User: The target is a toxin from Pantoea, possibly a single domain of it, and the binder is a nanobody, numbered sequentially along its chain.

Target: MTLKISQEAQEDIHDIRRYTAKNWGKAKAIEYILQLQLTMKTLEKSPQLGIERDEIRAGARSFPCGRHIIFYRALADGIVVTAVLGQLQDPKRHL

Starting nanobody: QVQLQESGGGSVQAGGSLTLSCAASGYTSSIRAYGWFRQAPGKENEGVAAIARRPDYTTYADSVKGRFTISRDNAKDTVYLRMNSLKPEDTAIYYCASARGGIMYRDAFDYWGQGTQVTVSS

This is the structural model for those sequences.
Amino acid sequence: MTLKISQEAQEDIHDIRRYTAKNWGKAKAIEYILQLQLTMKTLEKSPQLGIERDEIRAGARSFPCGRHIIFYRALADGIVVTAVLGQLQDPKRHL
Amino acid sequence: QVQLQESGGGSVQAGGSLTLSCAASGYTSSIRAYGWFRQAPGKENEGVAAIARRPDYTTYADSVKGRFTISRDNAKDTVYLRMNSLKPEDTAIYYCASARGGIMYRDAFDYWGQGTQVTVSS
């Protein structure tokens, strides 16, 4: 099983960690990053769980996690995560 | 640095349509996301629509889904907000904003335009 994370997705995750730590503290950031990582592990095992997003790119899928959407595509035996993007929300109300 | 210039605001009757444009200049290669925000008199600034790059991904406030469309011109560093079926509640100053990352909360947007007025009369 292979879980790959593209360079840009790694930067997305790093930005999320910094933003969450700044606004809600380090403990919340650790908890939220763990939630993202565990979700990515689930998708690695079951790539079909995500919604098909062929309108973006053939083979693309997305899956919501918290206040973000994980974008990925399936590999023969795992996934590659290509982006982790936010949704329009007021961040000061939740996490 | 990035500069943003909105255009296309104005007055329309309810049910009408209007398209806003936002031209970006400066260090536009750094932009990961564009957003449209609006502020009505006496209301908080709220997100309306956003478009991320790599991949192109759009998200909308519930109040505008199905009526508004955000799009980006690949050739011109320009973002549009096509607004259909306009309602008096859509009356606001509309702001274009840009972000270096894919976080689309208002306070993650680094650069802001001056705003353009949209007025929808009943």

Reply: All structures and changes in binding described here are predicted, not measured.

User: Can G101S be regarded as beneficial for engaging the target?

Reply: Yes, it is predicted to be beneficial. In CDR3, G101 only grazes the target's D15, whereas serine has a small side chain to rest against it, which probably fills out the contact. The binder's D107 also gains a salt bridge to the target's K92. This variant becomes the parent sequence.

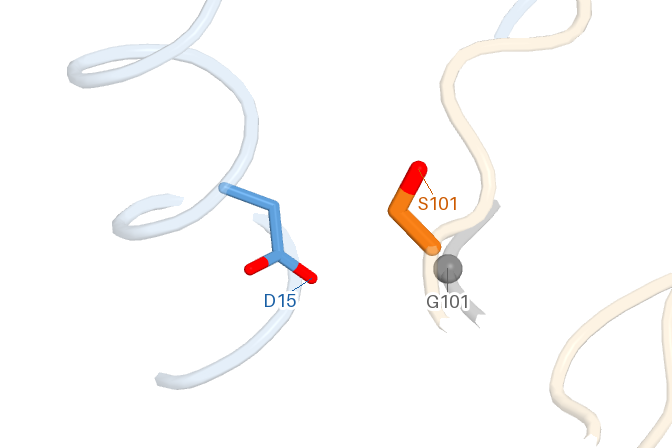
G101S beside the target's D15, with the old side chain in gray, the new one in orange and target residues in blue. The close-ups each come from a single predicted structure, whose polar contacts are dashed; a bond that most other predictions lack is treated as absent in the text.

User: Do R32K and P55I together make it a weaker binder?

Reply: Not weaker; stronger, in fact, by prediction. In CDR1, R32 pairs with the target's E8 and D12, while K32 pairs with E11 and D15 on the same acidic helix. In CDR2, I55 keeps proline's contacts with the target's I56 and F71 and adds L85, which the binder's A52 releases. The binder's R54 moves its salt bridge from E8 to D12 and hydrogen-bonds to the target's T82 backbone. Neither swap can be credited alone, and both are carried forward.

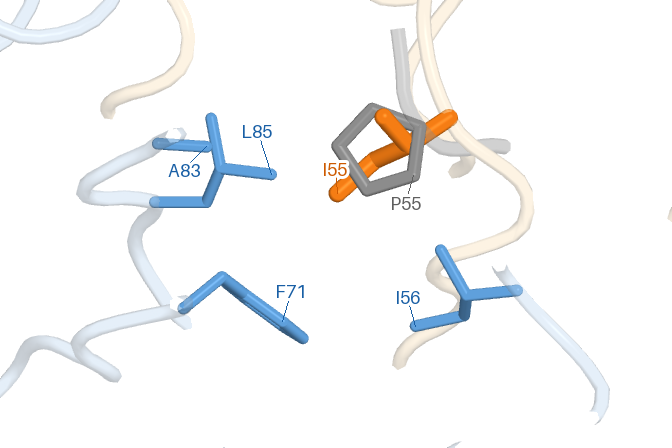
P55I with the target's I56, F71, A83 and L85.

User: Could R54L with T59W give a tighter hold?

Reply: No, a far looser hold is predicted, and the binder has no reliable placement. Leucine cannot form R54's salt bridge or side-chain hydrogen bond. Tryptophan may be too bulky where T59, also in CDR2, lies against the target's Q87 and L88 and hydrogen-bonds to the L88 backbone. Either could be responsible, and neither is kept.

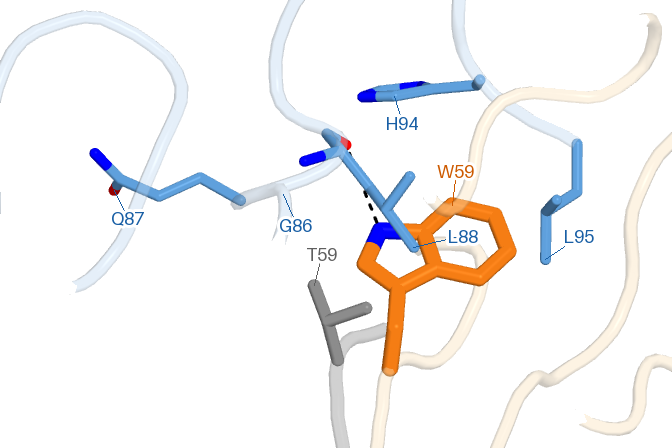
T59W with the target's G86, Q87, L88, H94 and L95.

User: What is your verdict on G102Q: a help, a hindrance, or neither?

Reply: A predicted hindrance. This CDR3 glycine makes a backbone-to-backbone hydrogen bond with the target's G86. Glutamine preserves it, bonds to the target's D12 and touches L85, but the binder's I55 loses the target's F71. A side chain here may push the neighboring loop out of place, so glycine stays.

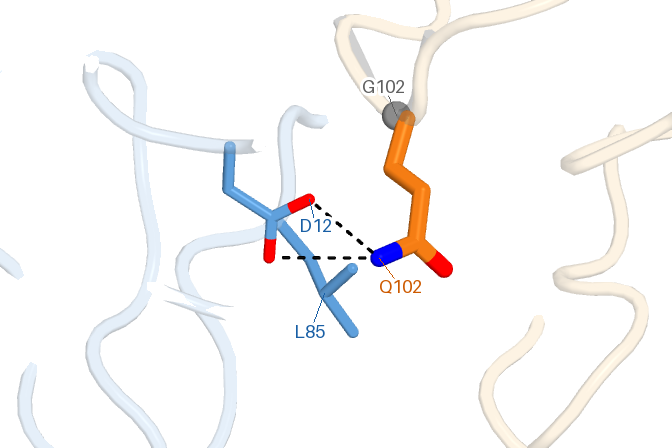
G102Q with the target's D12 and L85.

User: Give me a call on D56T with T59E: keep, cut, or indifferent?

Reply: Cut; predicted binding worsens greatly. Binder position 56, in CDR2, only skims the target either way. E59 still touches the target's Q87 and L88 but lacks threonine's bond to the L88 backbone, and the binder's D107 loses the target's Y19. Those lost bonds are plausible causes, though the swaps are not separated.

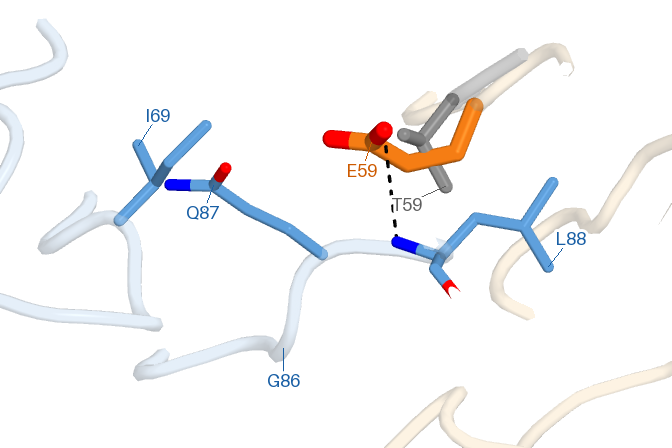
T59E with the target's I69, G86, Q87 and L88.

User: Is G102P beneficial?

Reply: No, it is predicted to be highly detrimental. Proline keeps the bond to the target's G86 and adds contacts with D12, D15 and L85, while the binder's F37 reaches the target's L88. However, the binder's Y57 loses its hydrogen bond to the G86 backbone. As with glutamine, added contacts accompany a loss in CDR2, suggesting that this spot needs glycine's small size or flexibility. The parent sequence stands.

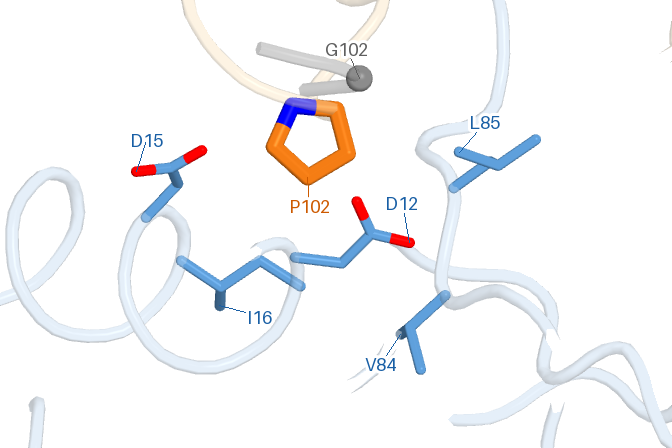
G102P with the target's D12, D15, I16, V84 and L85.

User: Does D107I weaken the binder?

Reply: Yes, it is modelled as much weaker. In CDR3, D107 both touches and hydrogen-bonds to the target's Y19. Isoleucine touches Y19 and N23, but its side chain cannot accept a hydrogen bond. The polar interaction seems worth more than the extra contact, and aspartate stays.

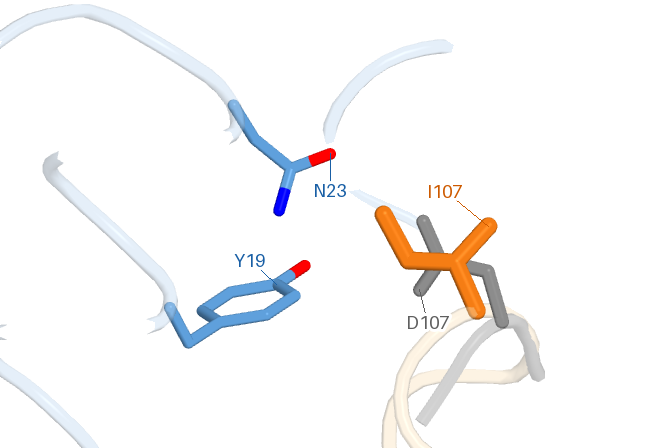
D107I with the target's Y19 and N23.

User: Could D56P with Y105F tighten the hold?

Reply: No, the predicted hold stays similar. P56 settles against the target's I56, which aspartate only brushes. In CDR3, Y105 contacts the target's Y19, R67, Q87 and Q89 and hydrogen-bonds to R67. Phenylalanine keeps Y19 and R67 and adds P91, but gives up the bond and both glutamines. The effects may be small or may cancel, and the parent sequence is unchanged.

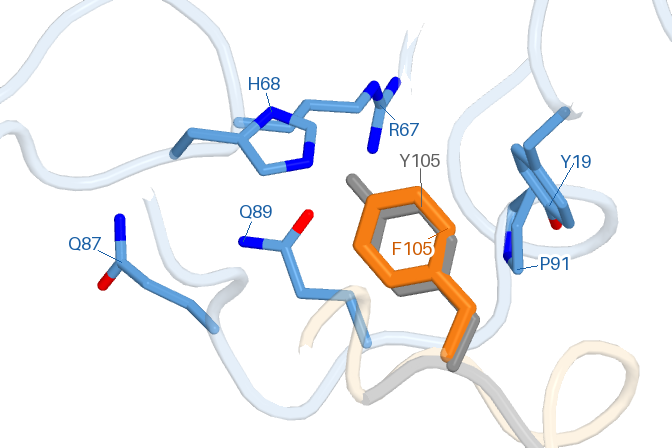
Y105F with the target's Y19, R67, H68, Q87, Q89 and P91.

User: Is I103Y with Y105T a help, a hindrance, or neither?

Reply: A large hindrance in the prediction. In CDR3, I103 sits against the target's D15, I16 and Y19. Tyrosine leaves D15, extends to W24, R67 and H68, and hydrogen-bonds to T20. T105 retains only the target's Q89, and the binder's K32 loses its salt bridge to E11. The larger ring may displace the loop, or losing Y19 from position 105 may be costly. Both swaps are dropped.

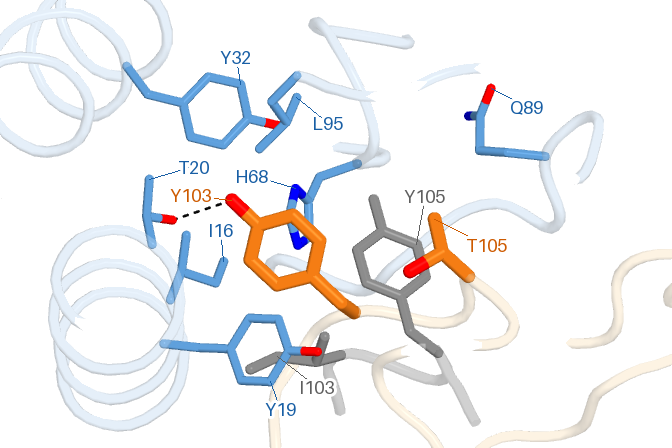
I103Y and Y105T with the target's I16, Y19, T20, Y32, H68, Q89 and L95.

User: Y57F with Y105V: keep, cut, or indifferent?

Reply: Indifferent; predicted binding is flat, so the parent sequence stays. In CDR2, F57 keeps tyrosine's contacts with the target's I69, F71 and L85 but loses G86 and its hydrogen bond. V105 touches only the target's Y19. Both hydroxyls appear dispensable, so that lost G86 bond probably does not explain G102P by itself.

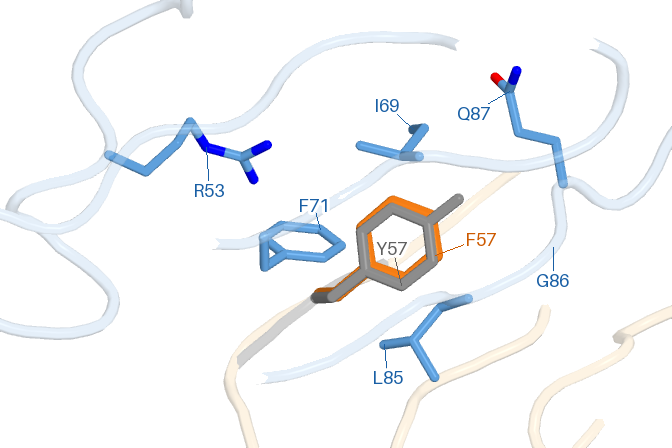
Y57F with the target's R53, I69, F71, L85, G86 and Q87.

User: Can T59M be regarded as beneficial?

Reply: No, the prediction is that it is very detrimental, and it is discarded. Methionine still meets the target's Q87 and L88 but loses the hydrogen bond to the L88 backbone. This swap comes alone, and it suggests that a short polar side chain is needed to make that bond.

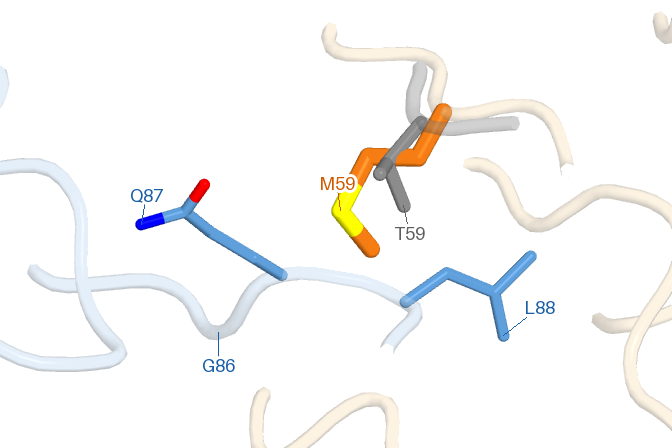
T59M with the target's G86, Q87 and L88.

User: Does I55V make it a weaker binder?

Reply: Yes, a weaker one is expected. Isoleucine spans the target's I56, F71 and L85, while valine, one carbon smaller, reaches only I56. The binder's A108 also loses the target's Y19. Valine probably underfills the hydrophobic patch, so isoleucine remains.

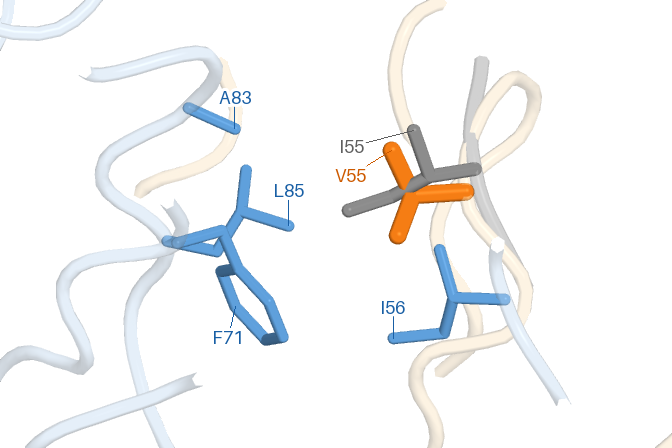
I55V with the target's I56, F71, A83 and L85.

User: Could R54K with Y57R give a tighter hold?

Reply: No, the predicted hold is far looser, with no dependable binding arrangement. Lysine keeps the charge but may not bridge the target's D12 and T82 as arginine does. R57 puts a charge where a ring lies against the target's nonpolar I69, F71 and L85. The blame cannot be divided, and neither swap is adopted.

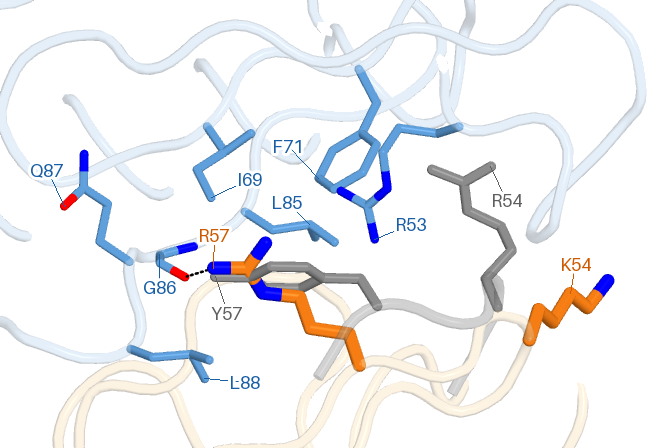
Y57R and R54K with the target's R53, I69, F71, L85, G86, Q87 and L88.

User: And your verdict on R54P with Y57L?

Reply: A major predicted hindrance, and again the binder's position is uncertain. Proline removes R54's charge and constrains the CDR2 backbone. Leucine is hydrophobic but lacks Y57's broad ring. Every R54 replacement comes with a second swap, so its importance is likely but not isolated. The parent sequence holds.

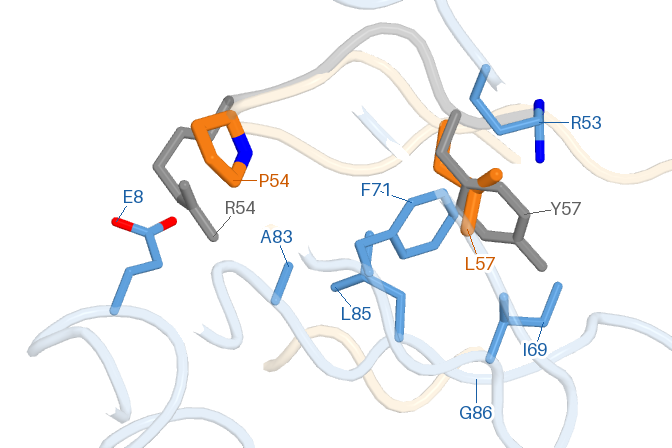
Y57L and R54P with the target's E8, R53, I69, F71, A83, L85 and G86.

User: Keep, cut, or indifferent on Y105R?

Reply: Keep; predicted binding improves. Arginine retains the target's Y19, gives up tyrosine's contacts with Q87 and Q89 and its bond to R67, and puts a positive charge near that equally positive R67. These contacts do not explain the gain. The variant becomes the parent sequence.

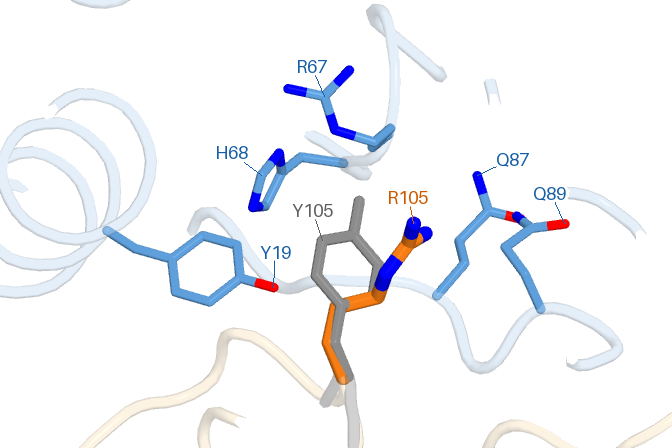
Y105R with the target's Y19, R67, H68, Q87 and Q89.

User: Is I103M beneficial for engaging the target?

Reply: No, it is computed to be inconsequential. Methionine keeps isoleucine's contacts with the target's I16 and Y19 and adds H68. A flexible hydrophobic side chain of similar size seems to serve equally well, and I103 stays.

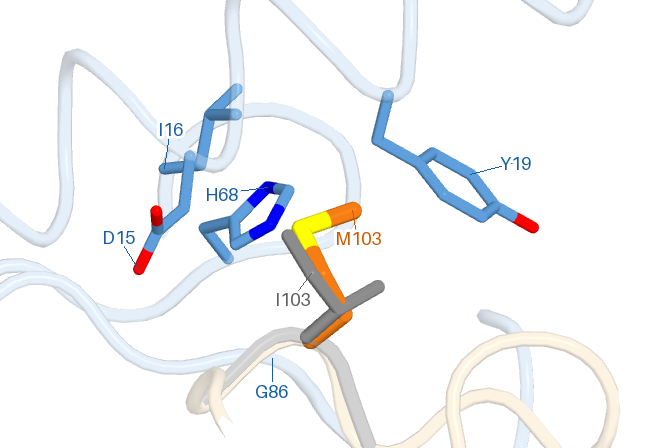
I103M with the target's D15, I16, Y19, H68 and G86.

User: Does A108G weaken the binder?

Reply: Yes, it is predicted to be weaker. In CDR3, A108 rests against the target's Y19, while glycine makes no lasting contact. Removing the methyl group probably costs that packing and may loosen the loop, so alanine is retained.

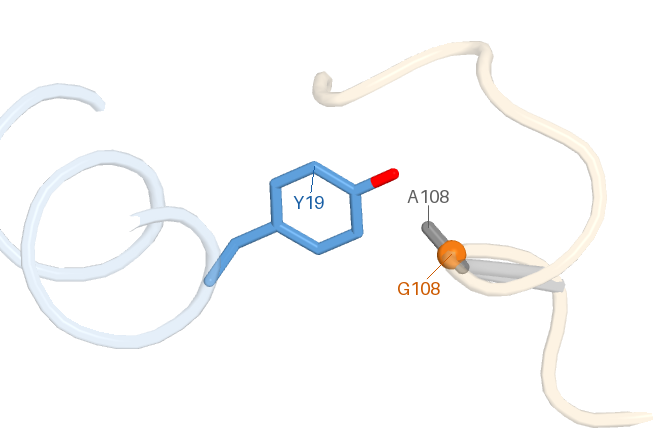
A108G with the target's Y19.

User: Could T59D tighten the hold?

Reply: No, the modelled hold stays similar, and threonine remains. Aspartate loses the target's Q87 but keeps both the L88 contact and the hydrogen bond to its backbone. Glutamate and methionine lack that bond and appear in much poorer variants, which supports the need for a short polar side chain.

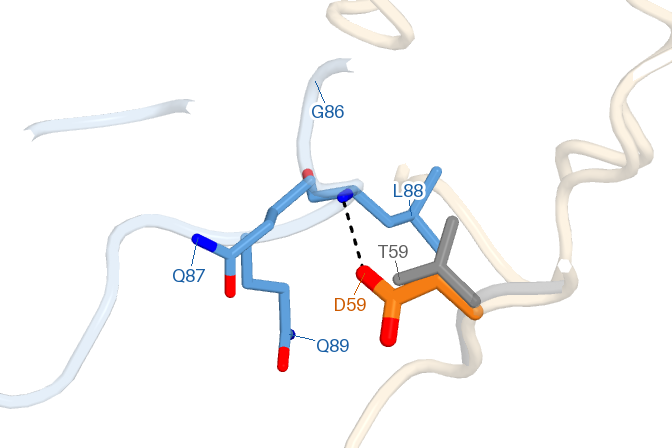
T59D with the target's G86, Q87, L88 and Q89.

User: Which design is best overall, and what does this target want from a binder?

Reply: The best carries R32K, P55I, G101S and Y105R. It is predicted to bind far better than the starting nanobody, with a confidently modelled interface.

Its sequence is: QVQLQESGGGSVQAGGSLTLSCAASGYTSSIKAYGWFRQAPGKENEGVAAIARRIDYTTYADSVKGRFTISRDNAKDTVYLRMNSLKPEDTAIYYCASARSGIMRRDAFDYWGQGTQVTVSS

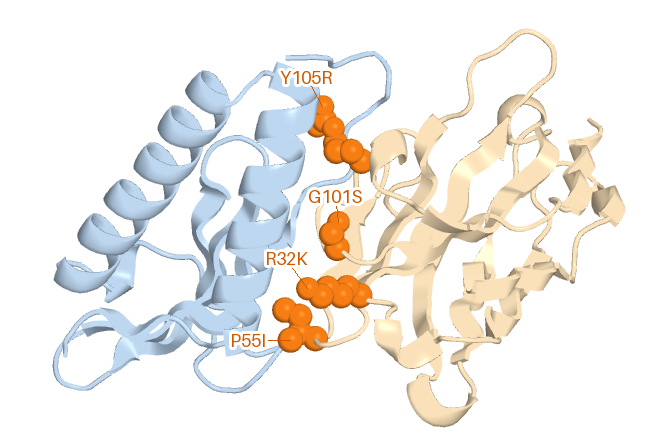
The final complex, with the target in pale blue, the binder in pale orange and side chains that differ from the start as orange spheres.

The predictions favor positive binder residues facing the target's acidic helix, with K32 near E11 and D15 and R54 near D12, plus a small serine at 101 against D15. The target's hydrophobic patch of I56, I69, F71 and L85 suits isoleucine at binder position 55 and an aromatic ring at 57. Along the target's G86 to L88 backbone, they favor glycine at 102 and threonine or aspartate at 59.

Around the target's Y19, they favor isoleucine or methionine at binder position 103, a hydrogen-bonding aspartate at 107 and alanine at 108. Position 105 tolerates several side chains that keep contact with Y19, and arginine does best.

The predictions argue against a side chain at 102, long side chains at 59, shrinking 55 or 108, a nonpolar residue at 107 and, less certainly, replacing R54 or removing the ring at 57. Extra contacts alone are a poor guide, since several variants gain them and still lose predicted binding.